# Mutating a minibinder against gamma-glutamylcyclotransferase

The binder covers a surface of a bacterial gamma-glutamylcyclotransferase built around a beta strand near the N terminus. Nonpolar side chains and arginines line this stretch, and neighboring strands and a helix add a mix of nonpolar, polar and acidic residues.

Target sequence: MQARSRVIMRVLYFAYGSNMSSERLRSRISFMQIISRALLKDWKVVFNKRSNDGSGKANLVESPGAVTWGVLYEIDVQDLDTLDKIEAGYEHTTVRIWTPDGNVVEAVTYISENLTDDPRAYKWYKELILSGARENNLPQDYIAYLEELPVKPNSDSETAG

Starting binder, 63 residues: MKLKYKKGIVTYENPKGVEFKFFMKVKDDTFYLYPLSSTDLSKLTEEDREDIRRQVREFVKKR

Co-folded model of the target and the binder:
């Protein structure tokens, strides 16, 4: 028989920032499968995470009644280690999210307490988020909310957030 | 350090006494582990992951 059975550990991952672009996420990790768009209740996305490039990056603030839409992925547990390094300044945590079929699942996401006093993303970063939101058919009213988040002029630097 | 299996659930306790639980699914002779909500992945080291993989292999070998 086989000398050794394969044992693989998988993790559900909820992306609400630039990793909603599947092309971006696939370039950063070794295994991913898009499961669906998903909803996080009572959290609001803002660009208040401090970045070394001088901008604000996507983050979540607890906000009763607000919603954050994002993308639910299945990833390898080793890719969570990779994401932890890429998402320097965030901490991964488990959140409850609603899938389109009405189920509630738990997934890992990234939240930061390293905040900026100037919560504006660079335009290129916001455009990447919008691209991912459109790719995954997030609700139009949610996309409109994202479009109105404040931005600052683009920089020469492209850093993950 | 010790792995238990009951009704599709793998439970592992690492040397620090932290408990991790996974749902185990089999597909094409591959065993997939999905952490249950009680599992704090931030405390799951690569050493723990390798130990879990090794013990799951030993468990399924006896079937």

All structures and outcomes here are computed predictions, not measurements.

The binder's fourth strand pairs with the target through backbone hydrogen bonds from Phe31 and Leu33 to target Arg6, Ile8 and Arg10. Its first helix reaches target Val11 and His92, while its second lies over target Val7 and Met9. Each round mutates the best binder so far, called the working design, and is compared with it.

## Round 1: Ser42Leu and Arg53Lys

Ser42Leu with Arg53Lys gives what is predicted to be a better binder. In the first helix, Ser42 touches target His92 and makes a backbone hydrogen bond to it. Leucine gives up that bond but spreads across target His92, Thr93, Thr94 and Val108, while binder Ser38 and Thr39 gain hydrogen bonds to target Glu106 and Thr94, respectively. Position 53, in the second helix, stays against target Val7. Leucine's broader coverage is a plausible cause, though neither mutation is tested alone. Both are carried forward.

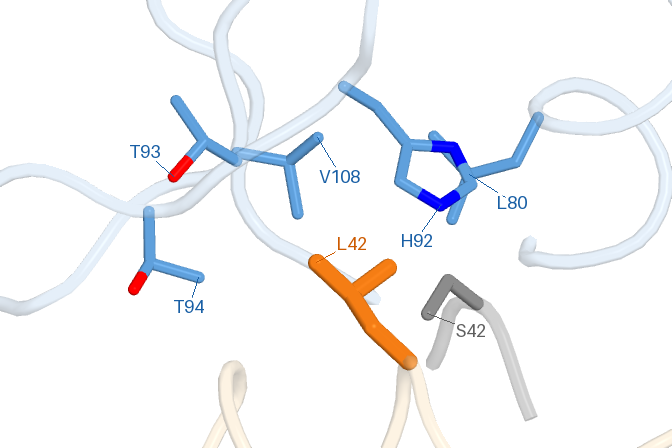
Ser42Leu, with the old side chain gray, the new one orange, and target Leu80, His92, Thr93, Thr94 and Val108 blue. Throughout, dashed lines are the polar contacts of just the one model drawn; the text follows the consensus of the predictions, so the two can differ.

## Round 2: Asp29Gln

The Asp29Gln variant's affinity is estimated to be close to that of the working design. Either side chain only grazes target Ser5 and Arg6 from this loop, so the charge seems to matter little. Asp29 stays.

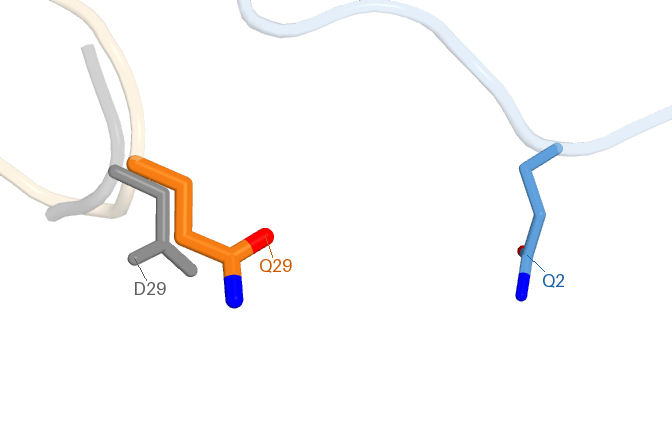
Asp29Gln, shown with target Gln2.

## Round 3: Tyr34Asn and Pro35Arg

With Tyr34Asn and Pro35Arg, the binder is expected to bind far less strongly. On the pairing strand, Tyr34 rests against target Arg10 and Glu74 and hydrogen-bonds to the latter, while Pro35 brushes target Arg10. The variant cannot be placed reliably, so its contacts are unknown. Losing the ring or bringing two arginines together could each be costly. Neither mutation is kept.

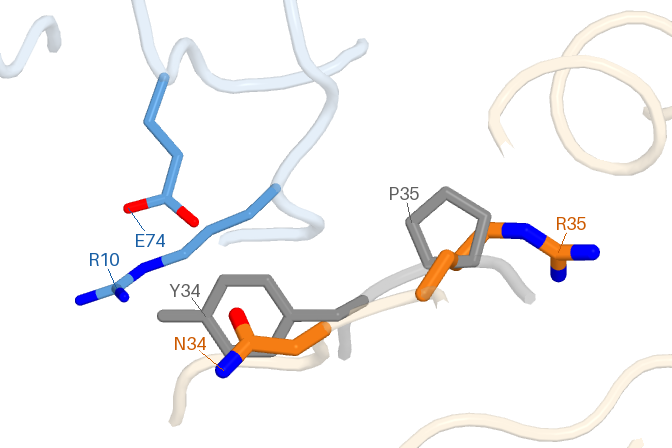
Tyr34Asn and Pro35Arg, with target Arg10 and Glu74.

## Round 4: Phe31Tyr

Phe31Tyr leaves predicted affinity about as it is. Tyrosine keeps the contact with target Ser5 and the backbone bonds to target Arg6 and Ile8, and its added hydroxyl finds no evident partner. The working design is unchanged.

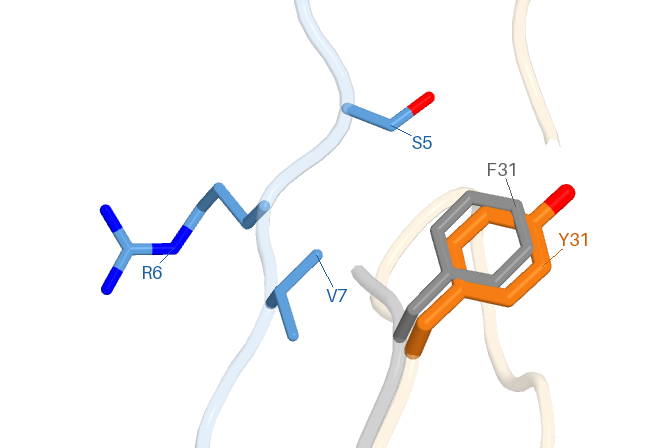
Phe31Tyr, with target Ser5, Arg6 and Val7.

## Round 5: Asp29Gly, Tyr32Arg and Lys53Arg

Asp29Gly, Tyr32Arg and Lys53Arg together make a far worse binder in the prediction. Tyr32 lies against target Ile8 and Arg10, whereas arginine loses that packing and sets a positive charge beside target Arg10. Position 29 remains peripheral, and position 53 still meets target Val7. The change at 32 is thus the leading suspect, although it is not isolated. All three are dropped.

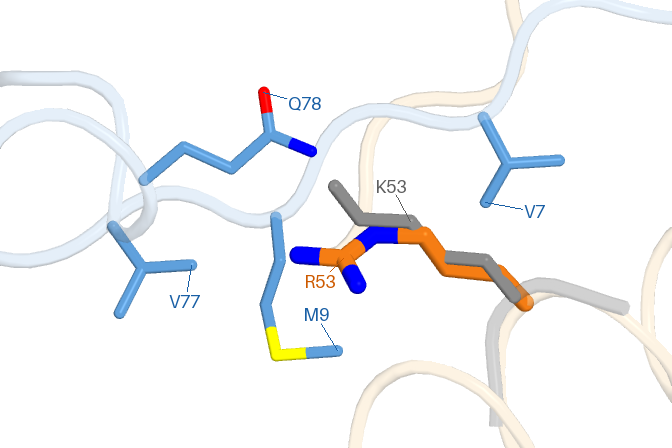
Lys53Arg, with target Val7, Met9, Val77 and Gln78.

## Round 6: Thr30Val

The estimated affinity of the Thr30Val variant is near that of the working design. Threonine and valine are similarly shaped, beta-branched residues that suit a strand, and both sit against target Arg6 and Ile8. The mutation is not adopted in this round.

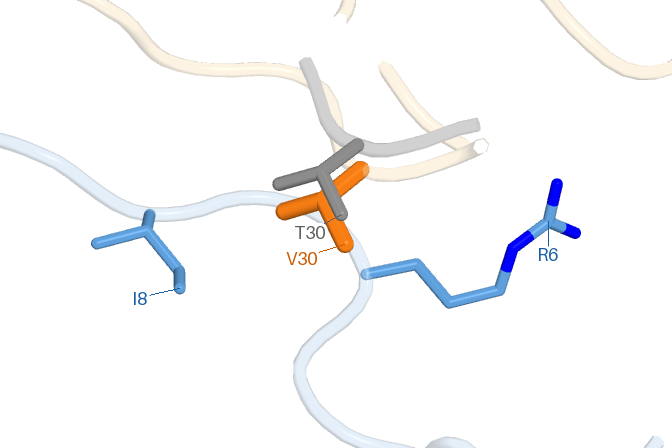
Thr30Val, with target Arg6 and Ile8.

## Round 7: Pro35Glu and Lys53Leu

If the binder takes Pro35Glu and Lys53Leu, it is predicted to bind much more weakly. Beforehand, Pro35 skims target Arg10 and Lys53 leans on target Val7. Glutamate near arginine and leucine near valine both sound reasonable, but no dependable arrangement of the complex emerges, so contacts cannot explain the loss. The pair is discarded.

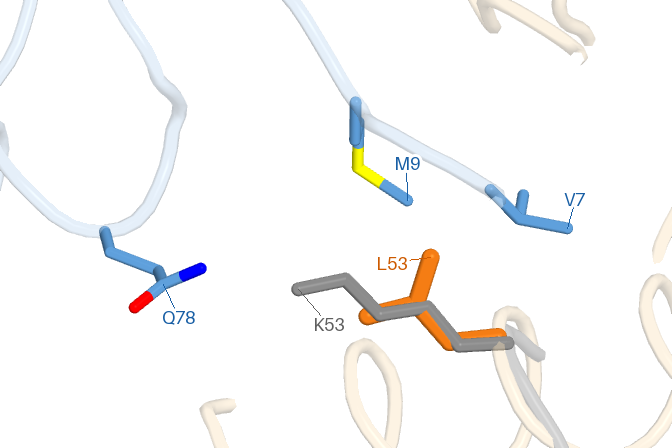
Lys53Leu, with target Val7, Met9 and Gln78.

## Round 8: Thr30Val, Phe31Tyr and Glu46Lys

Combining Thr30Val, Phe31Tyr and Glu46Lys improves predicted affinity. The two strand positions keep their contacts. In the second helix, Glu46 holds a negative charge near target Asp81, and lysine removes that repulsion while making only glancing contact. Since the strand mutations are each neutral alone, the charge reversal is the likeliest cause, though a joint effect is possible. All three enter the working design.

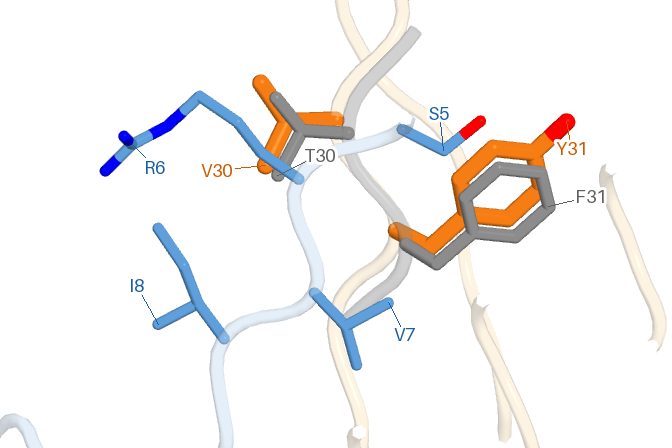
Phe31Tyr and Thr30Val, with target Ser5, Arg6, Val7 and Ile8.

## Round 9: Leu33Phe and Val60Gln

Leu33Phe with Val60Gln is modelled as a worse binder. Phenylalanine keeps leucine's backbone bonds and its packing against target Val7 and Met9, but binder Phe22 loses target Met9 and binder Tyr34 loses target Glu74. The larger ring may displace its neighbors. Late in the second helix, Gln60 also gives up valine's faint contact with target Ser5, so the blame is uncertain. Neither is kept.

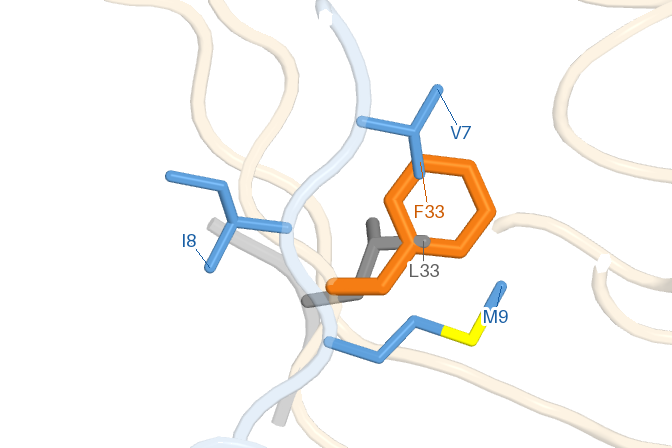
Leu33Phe, with target Val7, Ile8 and Met9.

## Round 10: Tyr31Leu and Arg49Gly

Affinity with Tyr31Leu and Arg49Gly is estimated to be lower than the working design's. Leu31 preserves the strand pairing and adds contact with target Val7. Arg49 stretches over target Met9 and Val77, while glycine scarcely reaches the methionine and may also loosen the second helix. Binder Leu44 picks up target Met9, but binder Tyr34 loses its packing against target Glu74. Both mutations are set aside.

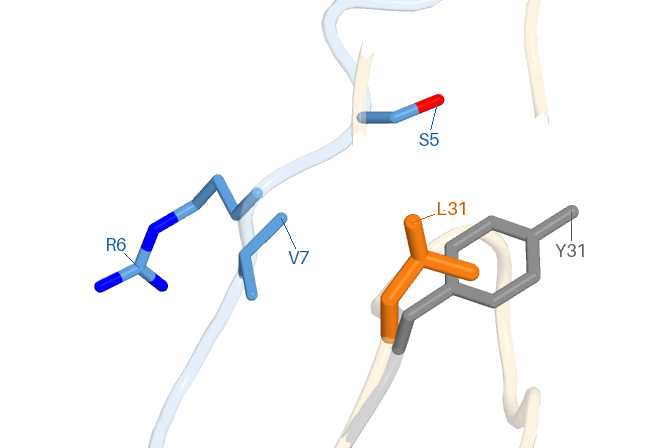
Tyr31Leu, with target Ser5, Arg6 and Val7.

## Round 11: Arg49Met

Given Arg49Met alone, the binder is expected to bind less strongly. Methionine still covers target Met9 and Val77, although binder Arg57 slips off target Val7. Nonpolar reach is apparently not enough. Arginine's positive charge near target Asp81 may matter, which would fit the glycine result too. Arg49 stays.

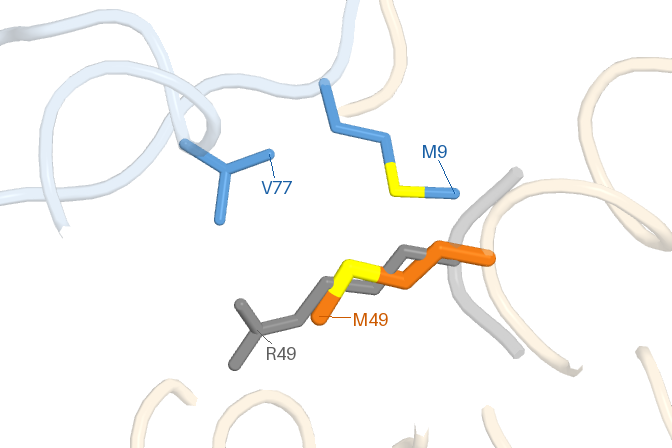
Arg49Met, with target Met9 and Val77.

## Round 12: Ser38Val

Ser38Val raises computed affinity. In the first helix, serine touches only target Glu106, to which it hydrogen-bonds. Valine keeps the bond made by its own backbone and nestles among target Val11, Thr94, Glu106, Ala107 and Val108. Filling this largely nonpolar patch seems to outweigh losing the bonds from the serine hydroxyl and binder Thr39 to target Glu106. Val38 is carried forward.

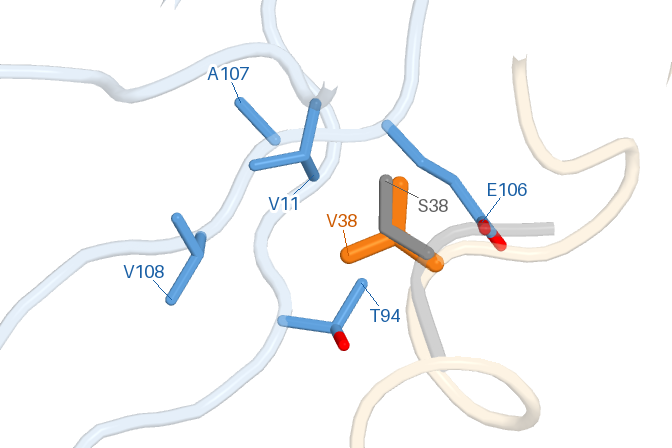
Ser38Val, with target Val11, Thr94, Glu106, Ala107 and Val108.

## Round 13: Phe22Asn, Val30Ser and Val38Trp

Phe22Asn, Val30Ser and Val38Trp yield a binder predicted to be far worse. Position 22, in the third strand, loses target Met9, and position 30 loses target Ile8. Tryptophan touches target Val11, Leu12 and Glu106 but leaves target Thr94, Ala107 and Val108, suggesting it is too large for valine's niche. Contacts shift elsewhere too, as binder Tyr34 leaves target Glu74 and binder Lys53 gains target Asp76 and Gln78. No one mutation can be blamed, and none is kept.

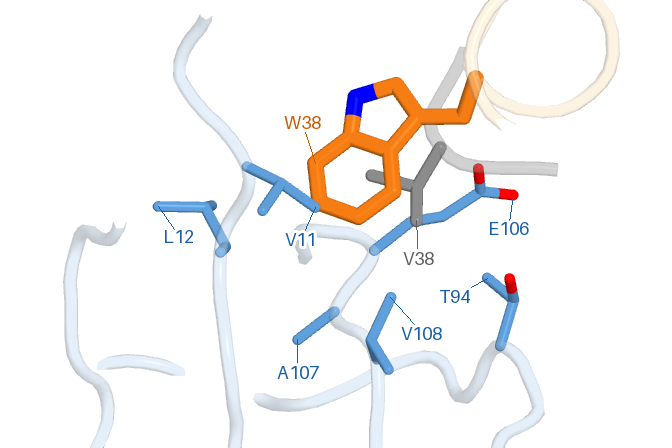
Val38Trp, with target Val11, Leu12, Thr94, Glu106, Ala107 and Val108.

## Round 14: Lys53Ile

The Lys53Ile variant's estimated affinity roughly matches the working design's. Isoleucine retains target Val7 and adds target Met9, while binder Arg57 loses target Val7. The gain and loss may cancel. Lys53 remains.

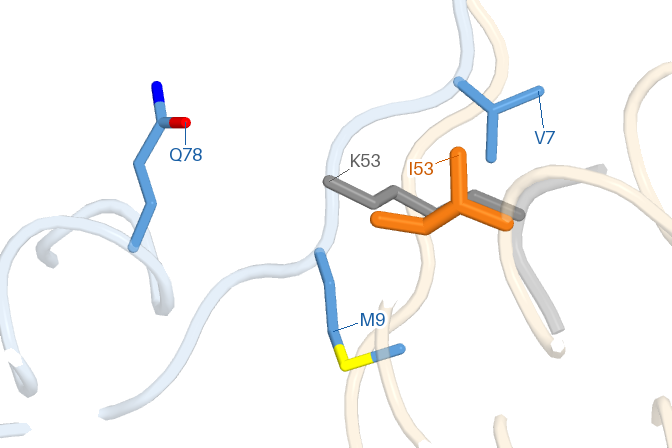
Lys53Ile, with target Val7, Met9 and Gln78.

## Round 15: Val30Thr

With the reversion Val30Thr, the binder is predicted to bind about as strongly. Both residues lie against target Arg6 and Ile8, as in round 6, which suggests valine contributes little to the gain in round 8. The working design keeps Val30.

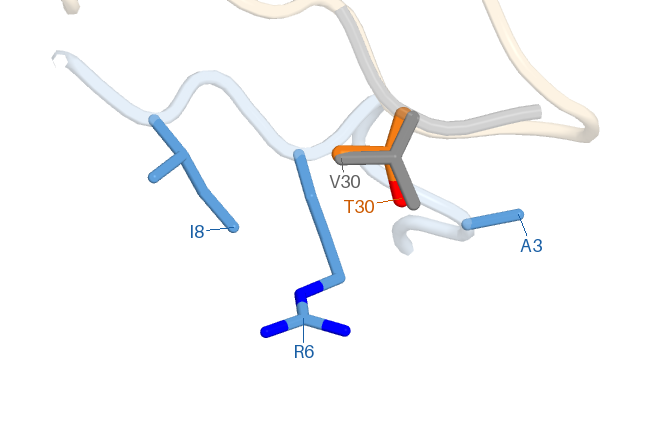
Val30Thr, with target Ala3, Arg6 and Ile8.

## Round 16: Asp29Gly, Val38Thr and Leu42Asn

Together, Asp29Gly, Val38Thr and Leu42Asn weaken predicted affinity. Glycine loses the contact Asp29 now makes with target Ala3. Thr38 adds hydrogen bonds to target Thr94, but its packing shrinks to target Val108. Asn42 keeps target His92 and loses target Thr93 and Val108. The first helix appears to trade nonpolar coverage for polar bonds at a loss, and the set is dropped.

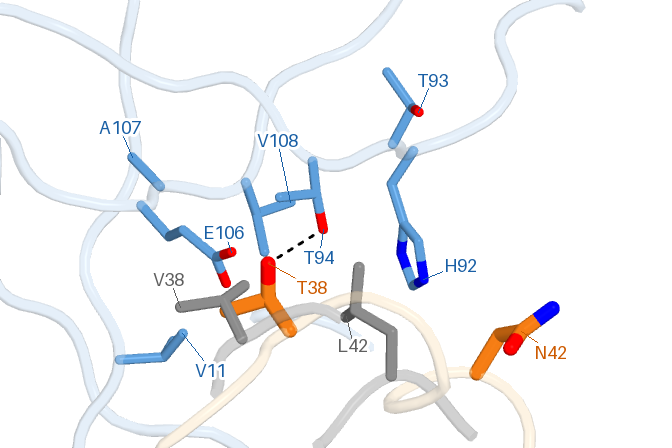
Val38Thr and Leu42Asn, with target Val11, His92, Thr93, Thr94, Glu106, Ala107 and Val108.

## Round 17: Val38Thr and Leu42Asn

Val38Thr and Leu42Asn, with Asp29 left in place, are also modelled as making a worse binder. The same packing disappears, and again binder Thr39 loses its bond to target Thr94 and binder Leu41 leaves target Val77. The helix pair is therefore sufficient for a decline, though the share of each is unknown. Val38 and Leu42 stay.

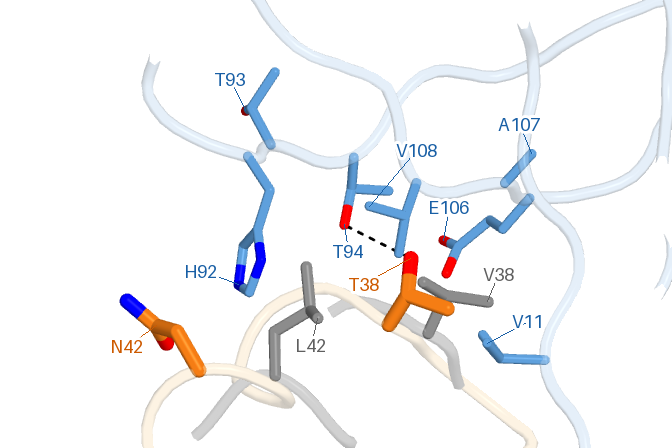
The Val38Thr and Leu42Asn pair, with target Val11, His92, Thr93, Thr94, Glu106, Ala107 and Val108.

## Round 18: Leu33Glu

The Leu33Glu variant's affinity is estimated to fall below the working design's. Glutamate keeps the backbone bonds and still touches target Val7 and Met9, but binder Phe22 and Arg49 both lose target Met9. Placing a charge among nonpolar side chains probably costs favorable interactions with water. Leu33 is retained.

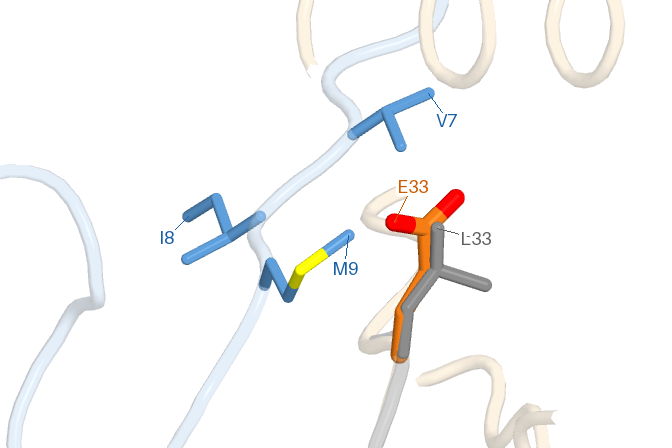
Leu33Glu, with target Val7, Ile8 and Met9.

## Round 19: Asp29Trp and Leu42Ser

If Asp29Trp and Leu42Ser are introduced, binding is expected to be far weaker. Tryptophan leaves target Ala3 and only grazes target Arg6. Serine hardly reaches target His92, where leucine also covers target Thr93 and Val108, and binder Val38 loses target Val11. This fits a need for nonpolar bulk at 42, though the tryptophan may contribute. Neither is adopted.

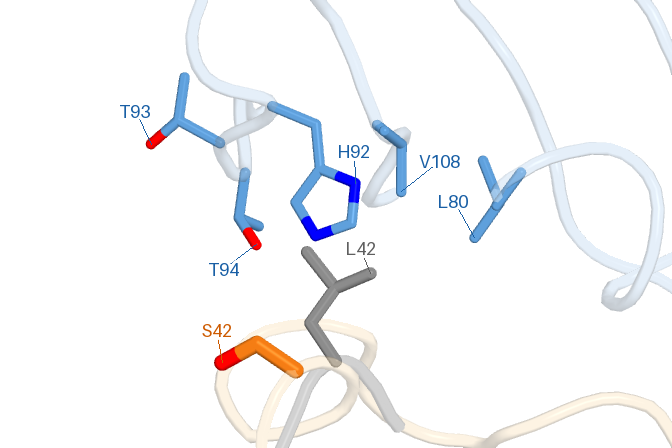
Leu42Ser, with target Leu80, His92, Thr93, Thr94 and Val108.

## The final design

The best design overall is the one from round 12, carrying Thr30Val, Phe31Tyr, Ser38Val, Ser42Leu, Glu46Lys and Arg53Lys. It is predicted to bind far better than the start. In its confidently modelled interface, binder Lys46 and Arg49 both form salt bridges with target Asp81.

Final sequence: MKLKYKKGIVTYENPKGVEFKFFMKVKDDVYYLYPLSVTDLLKLTKEDREDIKRQVREFVKKR

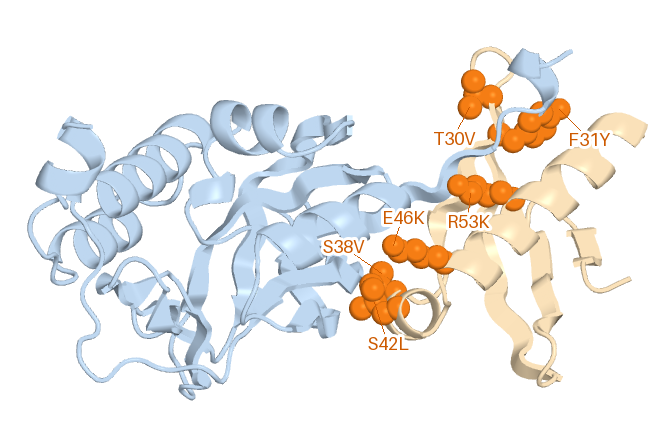
The final complex, with the target pale blue, the binder pale orange and side chains that differ from the start as orange spheres.

## What this target wants from a binder

The predictions favor a strand that pairs with target Arg6, Ile8 and Arg10 through the backbone of binder positions 31 and 33. Leucine suits 33, against target Val7 and Met9, better than a larger ring or an acid. Binder Tyr32 and Tyr34 beside target Arg10, along with binder Phe22 and Pro35, seem worth preserving, although each is changed only in combination.

On the first helix, the favored side chains are nonpolar and of moderate size: valine at 38 near target Val11 and Val108, and leucine at 42 over target His92 and Thr93. On the second, the predictions prefer lysine at 46 and arginine at 49, positive charges facing target Asp81. There is latitude for glutamine at 29, threonine or valine at 30, phenylalanine or tyrosine at 31, and lysine or isoleucine at 53.

The predictions argue against like charges beside target Arg10 or Asp81, small polar residues at binder positions 38 and 42, and probably a bulky ring at 38.